# Reviewing a minibinder against a JAB domain-containing protein

The target is a JAB domain-containing protein from Aquirufa aurantiipilula, and the sequence shown may be a single domain of it.

Target sequence: MKHSEFVAEIQLKYIPTNIKRRDLGSIRKSDEAYNFLYPLYDQDTIGLTEIFIVVFLNRASRVIGYNIHSIGGITGTVVDIKLILATALKCACSSILISHNHPSGNLEPSKNDKLQTNQLIKALEVFNLDLLDHIIVAPERGDYYSFTDDWLCKSISNS

The starting design is a 79-residue minibinder: GKTYTFEFTNKKGETITVTVEEAKREGVKYDEDLGATFTAKIYENDDGDDDTVIITLTLTDKDGNFISSQQLEVPRPKN

In silico complex, binder last:
Amino acid sequence: MKHSEFVAEIQLKYIPTNIKRRDLGSIRKSDEAYNFLYPLYDQDTIGLTEIFIVVFLNRASRVIGYNIHSIGGITGTVVDIKLILATALKCACSSILISHNHPSGNLEPSKNDKLQTNQLIKALEVFNLDLLDHIIVAPERGDYYSFTDDWLCKSISNS
Amino acid sequence: GKTYTFEFTNKKGETITVTVEEAKREGVKYDEDLGATFTAKIYENDDGDDDTVIITLTLTDKDGNFISSQQLEVPRPKN
Repeated sequence: MKHSEFVAEIQLKYIPTNIKRRDLGSIRKSDEAYNFLYPLYDQDTIGLTEIFIVVFLNRASRVIGYNIHSIGGITGTVVDIKLILATALKCACSSILISHNHPSGNLEPSKNDKLQTNQLIKALEVFNLDLLDHIIVAPERGDYYSFTDDWLCKSISNS
Repeated sequence: GKTYTFEFTNKKGETITVTVEEAKREGVKYDEDLGATFTAKIYENDDGDDDTVIITLTLTDKDGNFISSQQLEVPRPKN
């Protein structure tokens, strides 16, 4: 195909469904995010291969949907930021959560985990999308790491 | 004008406080001692609740790397 011979009209479409946002869980804290995410991992493979999950949320922190972005064994934890953004735009989300598992059970973020997170937040900023957390999941239930848990926020005052 | 004031506190008890003017819809503060930038953005509530706003709070380091984020539903200031 000679791509230089033809110009395409690019369109984006939003197709609403009958699914009510209020039937989806609201996620506001790391433990709530973990409780939504942990069941999405296949218990037969959570200790063997890494997968990467993206959760798309509306402005009220209700889940619109999720996708399993990469499945380990073949690709590892490769993150395609362009695909994440394309999906975020198609589902009209306002924020995302990301998660992956460490089959070893070691919860410490790797250098690559930090790099991917930082590249993603910079790309999201261009589109005014927010990253709410990155949850690292171990095979044992209850074992997780949250990037955000080191900091707590509260409203002090309005005036 | 109307303002919102927020505080991030880490496990060591160190804090960053930022104030956001409602009319500007965004507040940014850099804390030199912590090497961190706090950003707060104010949005309308997607669910049509006129009494609240949605505030997204993001903390990044000096290179723009992700430290923390939180999304809050916050009452509008009264008069």

The site includes the target's C-terminal strand, W151 to S159, which pairs with the binder's first strand. The binder's later strands and loops meet the target's helix around T117 to K122, its loops at N128 to D133 and F147 to D150, and a basic patch formed by R28, R59 and R62.

All structures here are modeled, so every effect on binding is a prediction, not a measurement. Each variant is built on the running best, initially the starting design, and compared with it.

## 1. Y43R and T58Y

Consider Y43R and T58Y together: the predicted affinity is lowered. Binder Y43, on the fourth strand, packs against target R59 and hydrogen-bonds to N128, while T58, on the fifth, only grazes target I121. The variant yields no reliable complex. Arginine may be repelled by R59, or tyrosine may be too bulky at 58, but the effects cannot be separated. Neither substitution is kept.

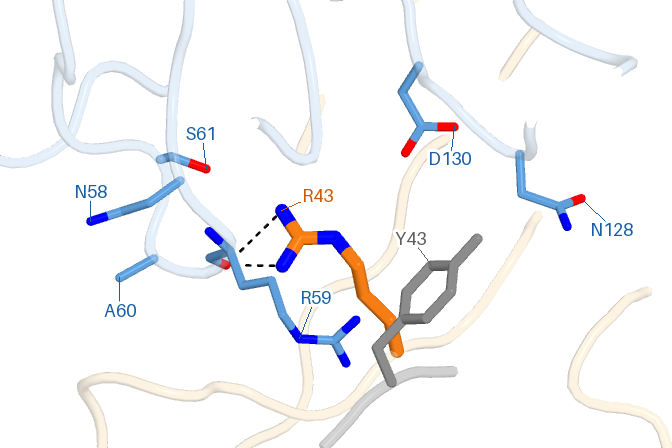
Y43R near target R59, N128 and D130, with the old side chain in gray, the new one in orange and target residues in blue. Here and below, any dashes link polar atoms that lie close in one sampled model; only those that persist from model to model count as bonds in the text.

## 2. K11M

For K11M, predicted binding is lower. Binder K11, in the loop after the first strand, meets target D150 through a backbone hydrogen bond, packing and a salt bridge. With methionine, the binder has no dependable placement. An uncharged, greasy side chain is plausibly a poor neighbor for this acidic loop, and K11 stays.

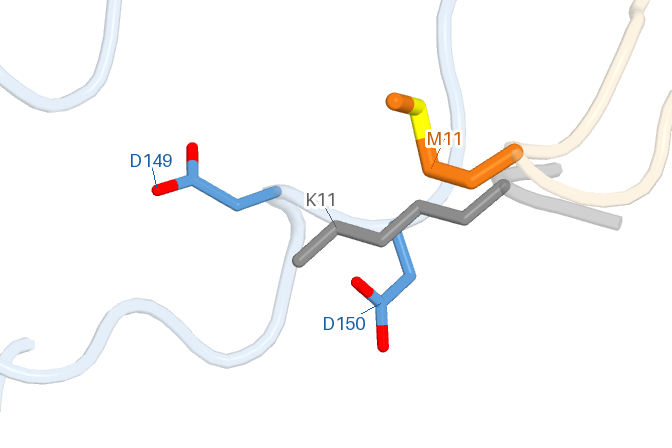
K11M beside target D149 and D150.

## 3. S69H

Checked computationally, S69H looks like a wash. Binder S69, on the sixth strand, hydrogen-bonds to the backbone of target L131 and packs on L132. Histidine gives up that bond and lies against D130, L131 and L132, while binder T56 loses its hold on D130. The gains and losses may cancel, and the substitution is set aside.

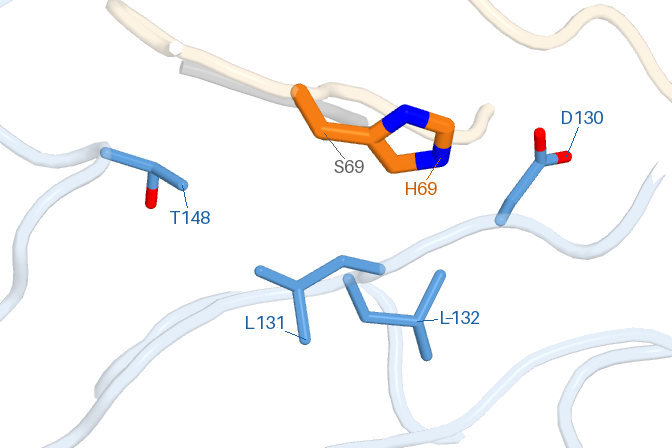
S69H with target D130, L131, L132 and T148.

## 4. T17I

The predicted outcome of T17I is no real change in engagement. On the binder's second strand, isoleucine turns a glancing touch on target I156 into proper packing. Elsewhere, binder K41 gains a salt bridge to D130, but Y43 loses its bond to N128 and I54 leaves R59. The extra hydrophobic contact brings no net benefit, so T17 remains.

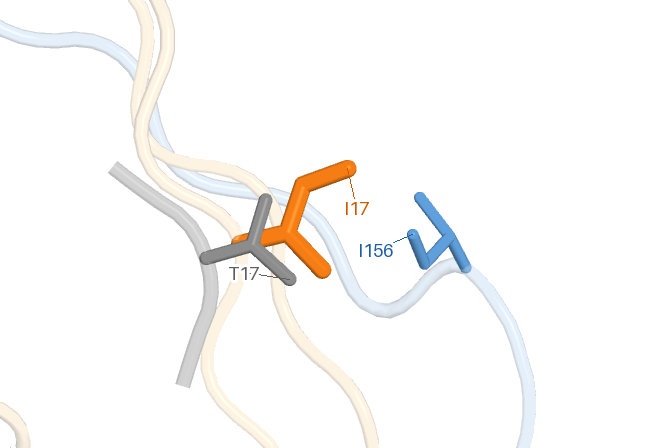
T17I next to target I156.

## 5. F66L

With F66L, the binder is expected to bind far less readily. F66, in the loop before the binder's sixth strand, nestles among target T117, I121, L131, F147 and T148, and its backbone hydrogen-bonds to N118. The leucine variant has no trustworthy bound model. Leucine is hydrophobic too, but probably cannot fill this pocket as a broad, flat ring does. F66 is retained.

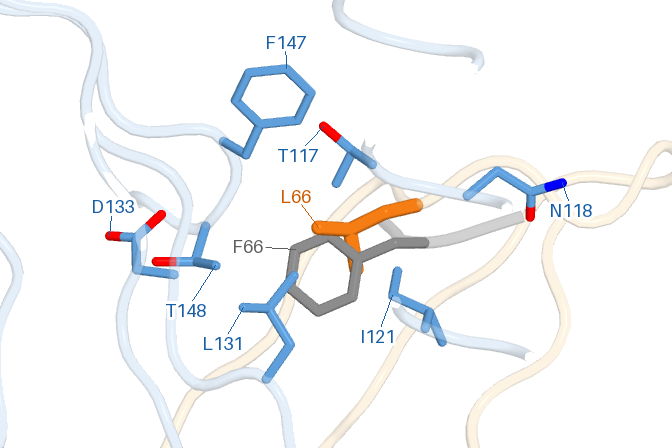
F66L among target T117, N118, I121, L131, F147 and T148.

## 6. S69V

Consider S69V: the modeled affinity is sharply lowered. Valine removes the hydroxyl that bonds to the backbone of target L131, and no convincing complex emerges. Histidine also lacks that bond and is larger, yet is tolerated, so neither the bond nor size alone explains this. Valine's branch close to the backbone may crowd the target loop. The variant is dropped.

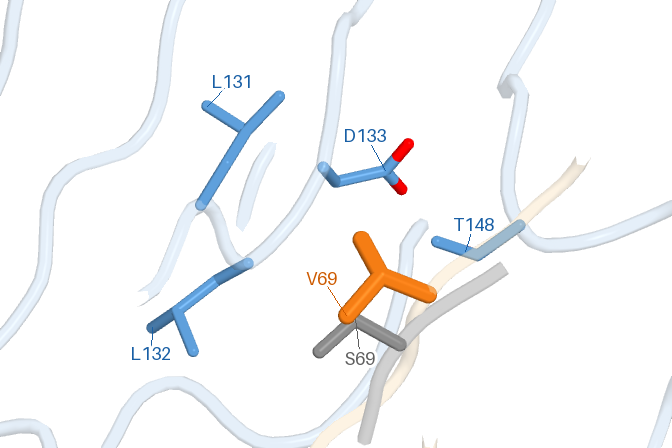
S69V facing target L131, L132, D133 and T148.

## 7. S69A

For S69A, predicted binding is much higher. Alanine keeps the packing on target L132 without the bond to L131. Hydrogen bonds from binder T56 to D130 and from N65 to N118 also disappear, so the contacts do not explain the gain. A small methyl group may let the strand sit snugly, without burying a hydroxyl or adding valine's branch. S69A enters the running best.

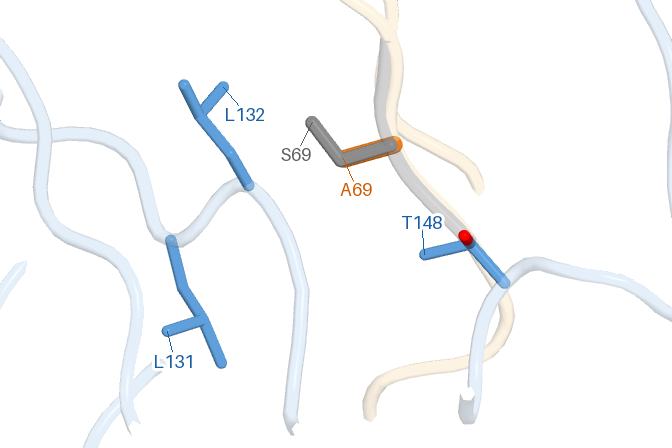
S69A against target L131, L132 and T148.

## 8. F8M

Checked in the model, F8M looks like an upgrade. Phenylalanine and methionine at this first-strand position of the binder both pack on target W151 and C153. With the partners unchanged, the reason is uncertain, though a flexible side chain may fit around them more comfortably than a rigid ring. F8M is carried forward alongside S69A.

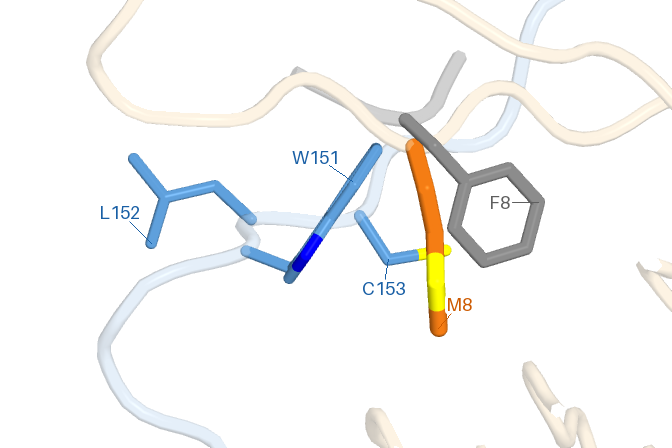
F8M beside target W151, L152 and C153.

## 9. F6Y

The computed outcome of F6Y is essentially unchanged engagement. Binder F6, on the first strand, packs on target S155, and tyrosine keeps that contact while also reaching C153. Binder Q71 gains packing on R59 as D46 loses touch with it. The added hydroxyl finds no hydrogen-bond partner on the target, which may be why it offers little. F6 stays.

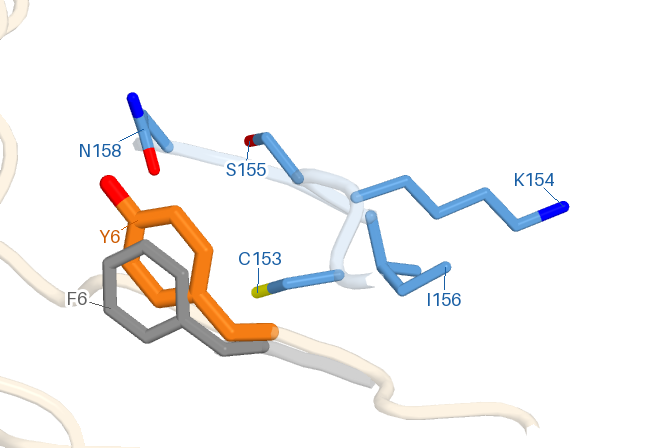
F6Y along the target strand from C153 to N158.

## 10. K11R

With K11R, the binder is predicted to bind about as before. In the running best, K11 has a backbone bond and packing with target D150, but no longer a salt bridge. Arginine keeps the backbone pairing and packs on D149, while contacts along the binder's first strand rearrange. Read with K11M, this suggests that the acidic loop prefers a positive or polar neighbor. Lysine is kept.

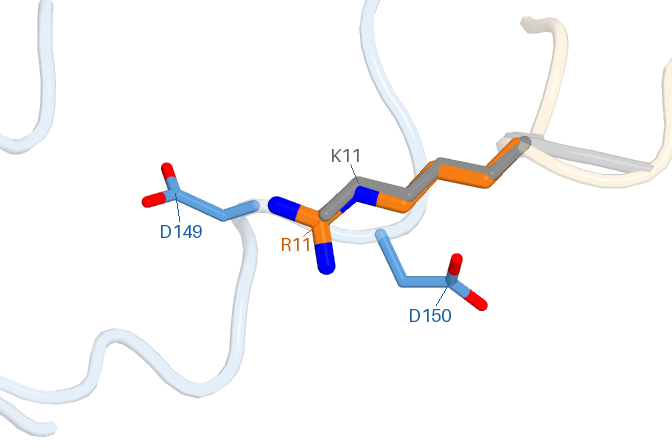
K11R near target D149 and D150.

## 11. F66I

Consider F66I: the predicted affinity falls steeply. The phenylalanine it replaces spans the target pocket from T117 and I121 to F147, and with isoleucine the complex cannot be modeled with confidence. As with leucine, hydrophobicity without the ring's reach and shape seems insufficient. The running best is unchanged.

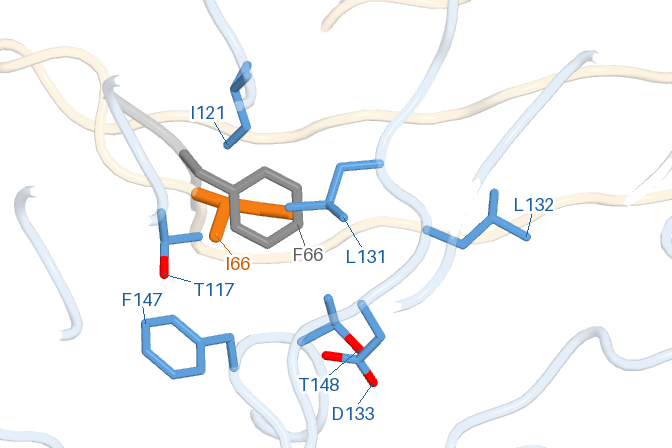
F66I with target T117, I121, L131, F147 and T148.

## 12. F66R

For F66R, computed binding is far lower. Arginine packs on target I121 and hydrogen-bonds to the backbone of L131, but gives up the packing on T117, L131, F147 and T148 and the backbone bond to N118. Contacts along the binder's first strand also shift. A charged group probably makes a poor replacement for a ring in this largely nonpolar pocket, and it is not adopted.

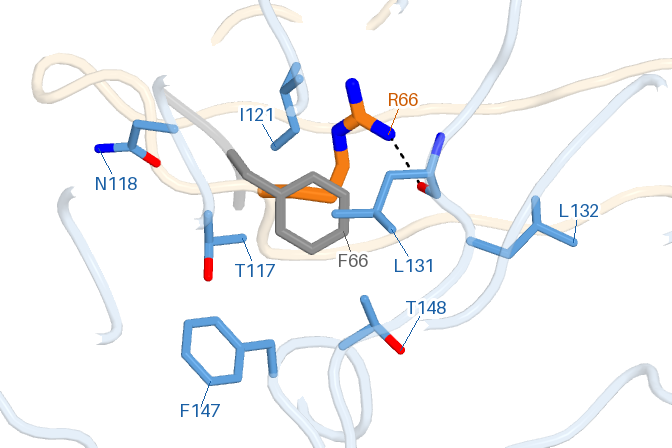
F66R among target T117, N118, I121, L131, F147 and T148.

## 13. F66V

Checked by modeling, F66V looks like a major downgrade. Valine gives no credible bound arrangement. As the smallest replacement tried for binder F66, it would likely leave much of the space between target I121, L131 and F147 empty. Phenylalanine remains.

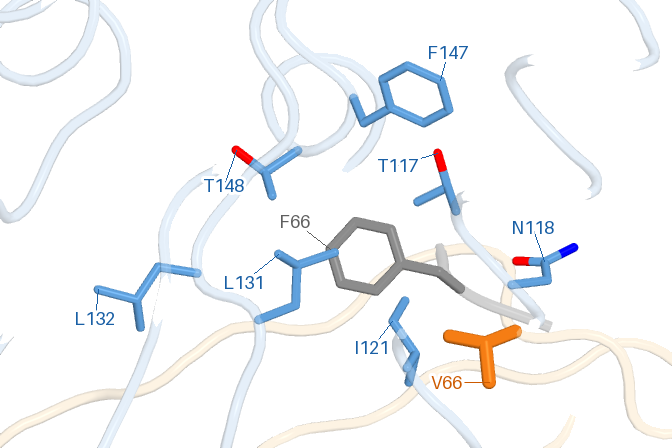
F66V with target T117, N118, I121, L131, F147 and T148.

## 14. N10W

The predicted outcome of N10W is a large loss of engagement. Binder N10 ends the first strand and packs on target W151, as does the tryptophan. Farther along, binder T5 loses its backbone bond and packing with I156, which F6 and V74 now contact. Similar shifts accompany the neutral K11R, so they do not account for the loss. The bulky ring may strain the end of the strand, and N10 is kept.

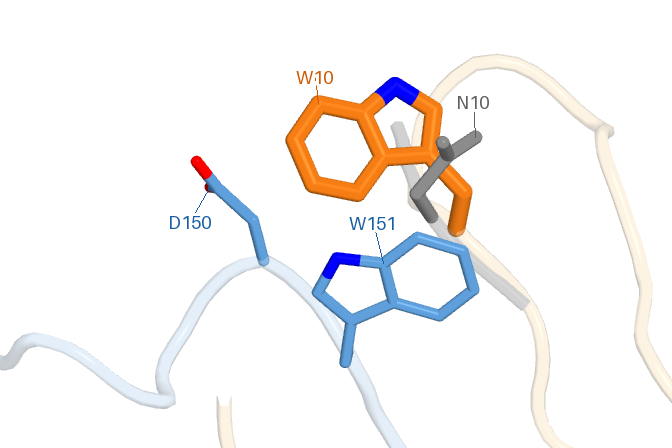
N10W next to target D150 and W151.

## 15. L59I

With L59I, the binder is expected to bind much as it did. Either side chain packs on target W151 from the binder's fifth strand. Binder F38 gains contact with W151 as I67 loses it, and D47 settles against target A60 and R62. This position appears to accept either aliphatic shape, and L59 stays.

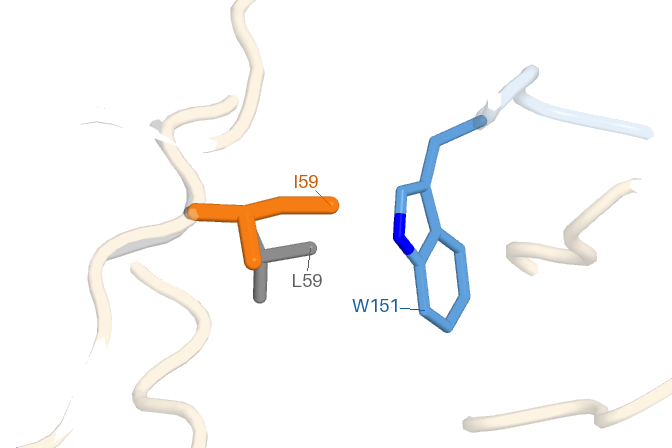
Binder L59I against target W151.

## 16. Y4P

Consider Y4P: the modeled affinity is greatly lowered. Binder Y4 packs on target N158 and sits between T3 and T5, whose backbones pair with the target strand. The proline variant has no reliable docked structure. Proline lacks an amide hydrogen and restricts the backbone, so it probably distorts the strand as well as removing the ring. It is not kept.

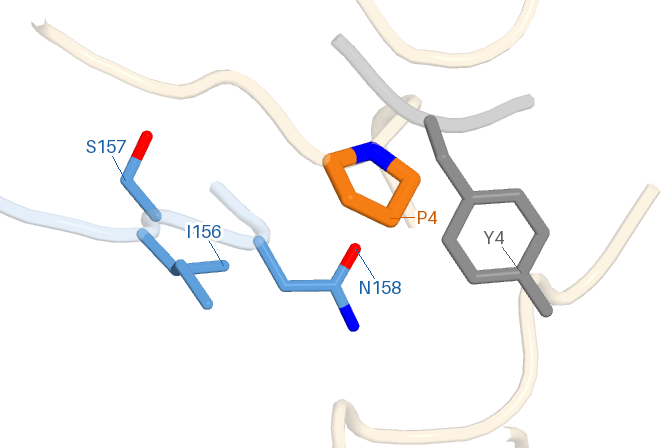
Y4P alongside target I156, S157 and N158.

## 17. I54L

For I54L, predicted binding is steady. On the binder's fifth strand, leucine keeps isoleucine's packing on target R59 and adds A60. However, binder D46 loses its contacts with R59, and D47 loses its salt bridge to R62. Extra packing may be offset by these losses, and I54 remains.

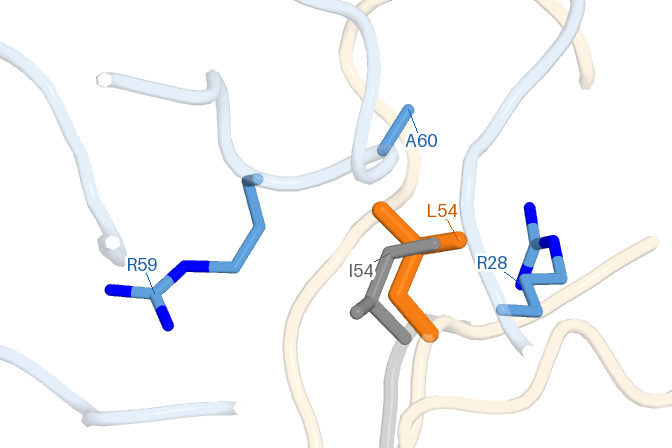
I54L near target R28, R59 and A60.

## 18. T56F and Q71N

Checked together in the model, T56F and Q71N look like an upgrade. On the binder's fifth strand, T56 packs only on target D130, whereas phenylalanine also covers S95, L131 and L132. On the sixth, asparagine keeps glutamine's hydrogen bonds to S61 and the R59 backbone, adds one to R28, and packs on S61 instead of L132. First-strand contacts shift too.

Wider nonpolar coverage and a shorter, well-placed amide could each help, but neither is tested alone. Both are carried forward.

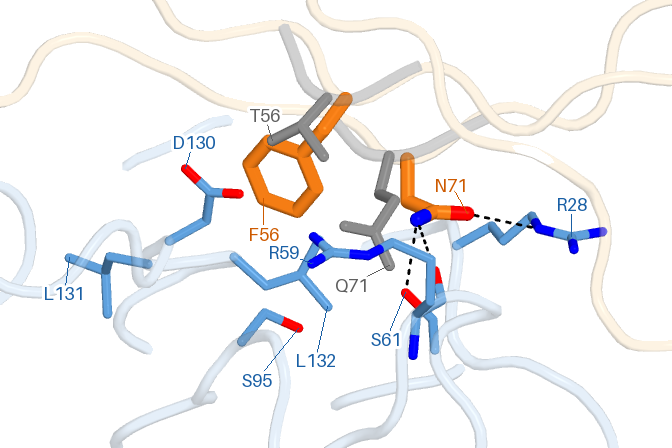
T56F and Q71N with target R28, R59, S61, S95, D130, L131 and L132.

## The resulting design

The overall best carries F8M, T56F, S69A and Q71N. It is predicted to bind far better than the starting design, and its interface is modeled with confidence.

Final sequence: GKTYTFEMTNKKGETITVTVEEAKREGVKYDEDLGATFTAKIYENDDGDDDTVIIFLTLTDKDGNFISAQNLEVPRPKN

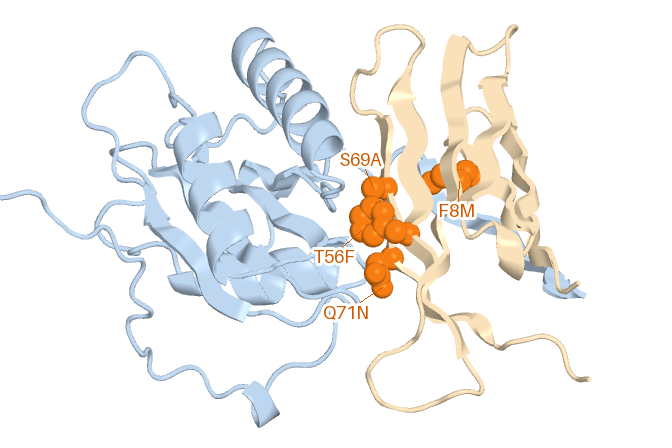
The whole final complex, with the target in pale blue, the binder in pale orange and the side chains that differ from the start as orange spheres.

## What this target wants from a binder

The predictions favor a regular binder strand, from T3 to the loop residue K11, pairing with the target from S159 back to D150. Along it, they favor methionine at 8 against target W151 and C153, asparagine over tryptophan at 10, and lysine or arginine at 11 beside the acidic loop.

The clearest side-chain preference is for phenylalanine at binder position 66, in the pocket lined by target T117, I121, L131, F147 and T148. Nearby, alanine is favored at 69 against L132. F56 over the target's D130 to L132 loop and N71 toward R28, R59 and S61 are favored as a pair. The alternatives tried at binder positions 6, 17, 54 and 59 make little predicted difference.

The models argue against aliphatic residues or arginine at 66, valine at 69, proline at 4, methionine at 11, and Y43R combined with T58Y. Overall, they appear to favor side chains that fit the local shape over ones that merely add contacts.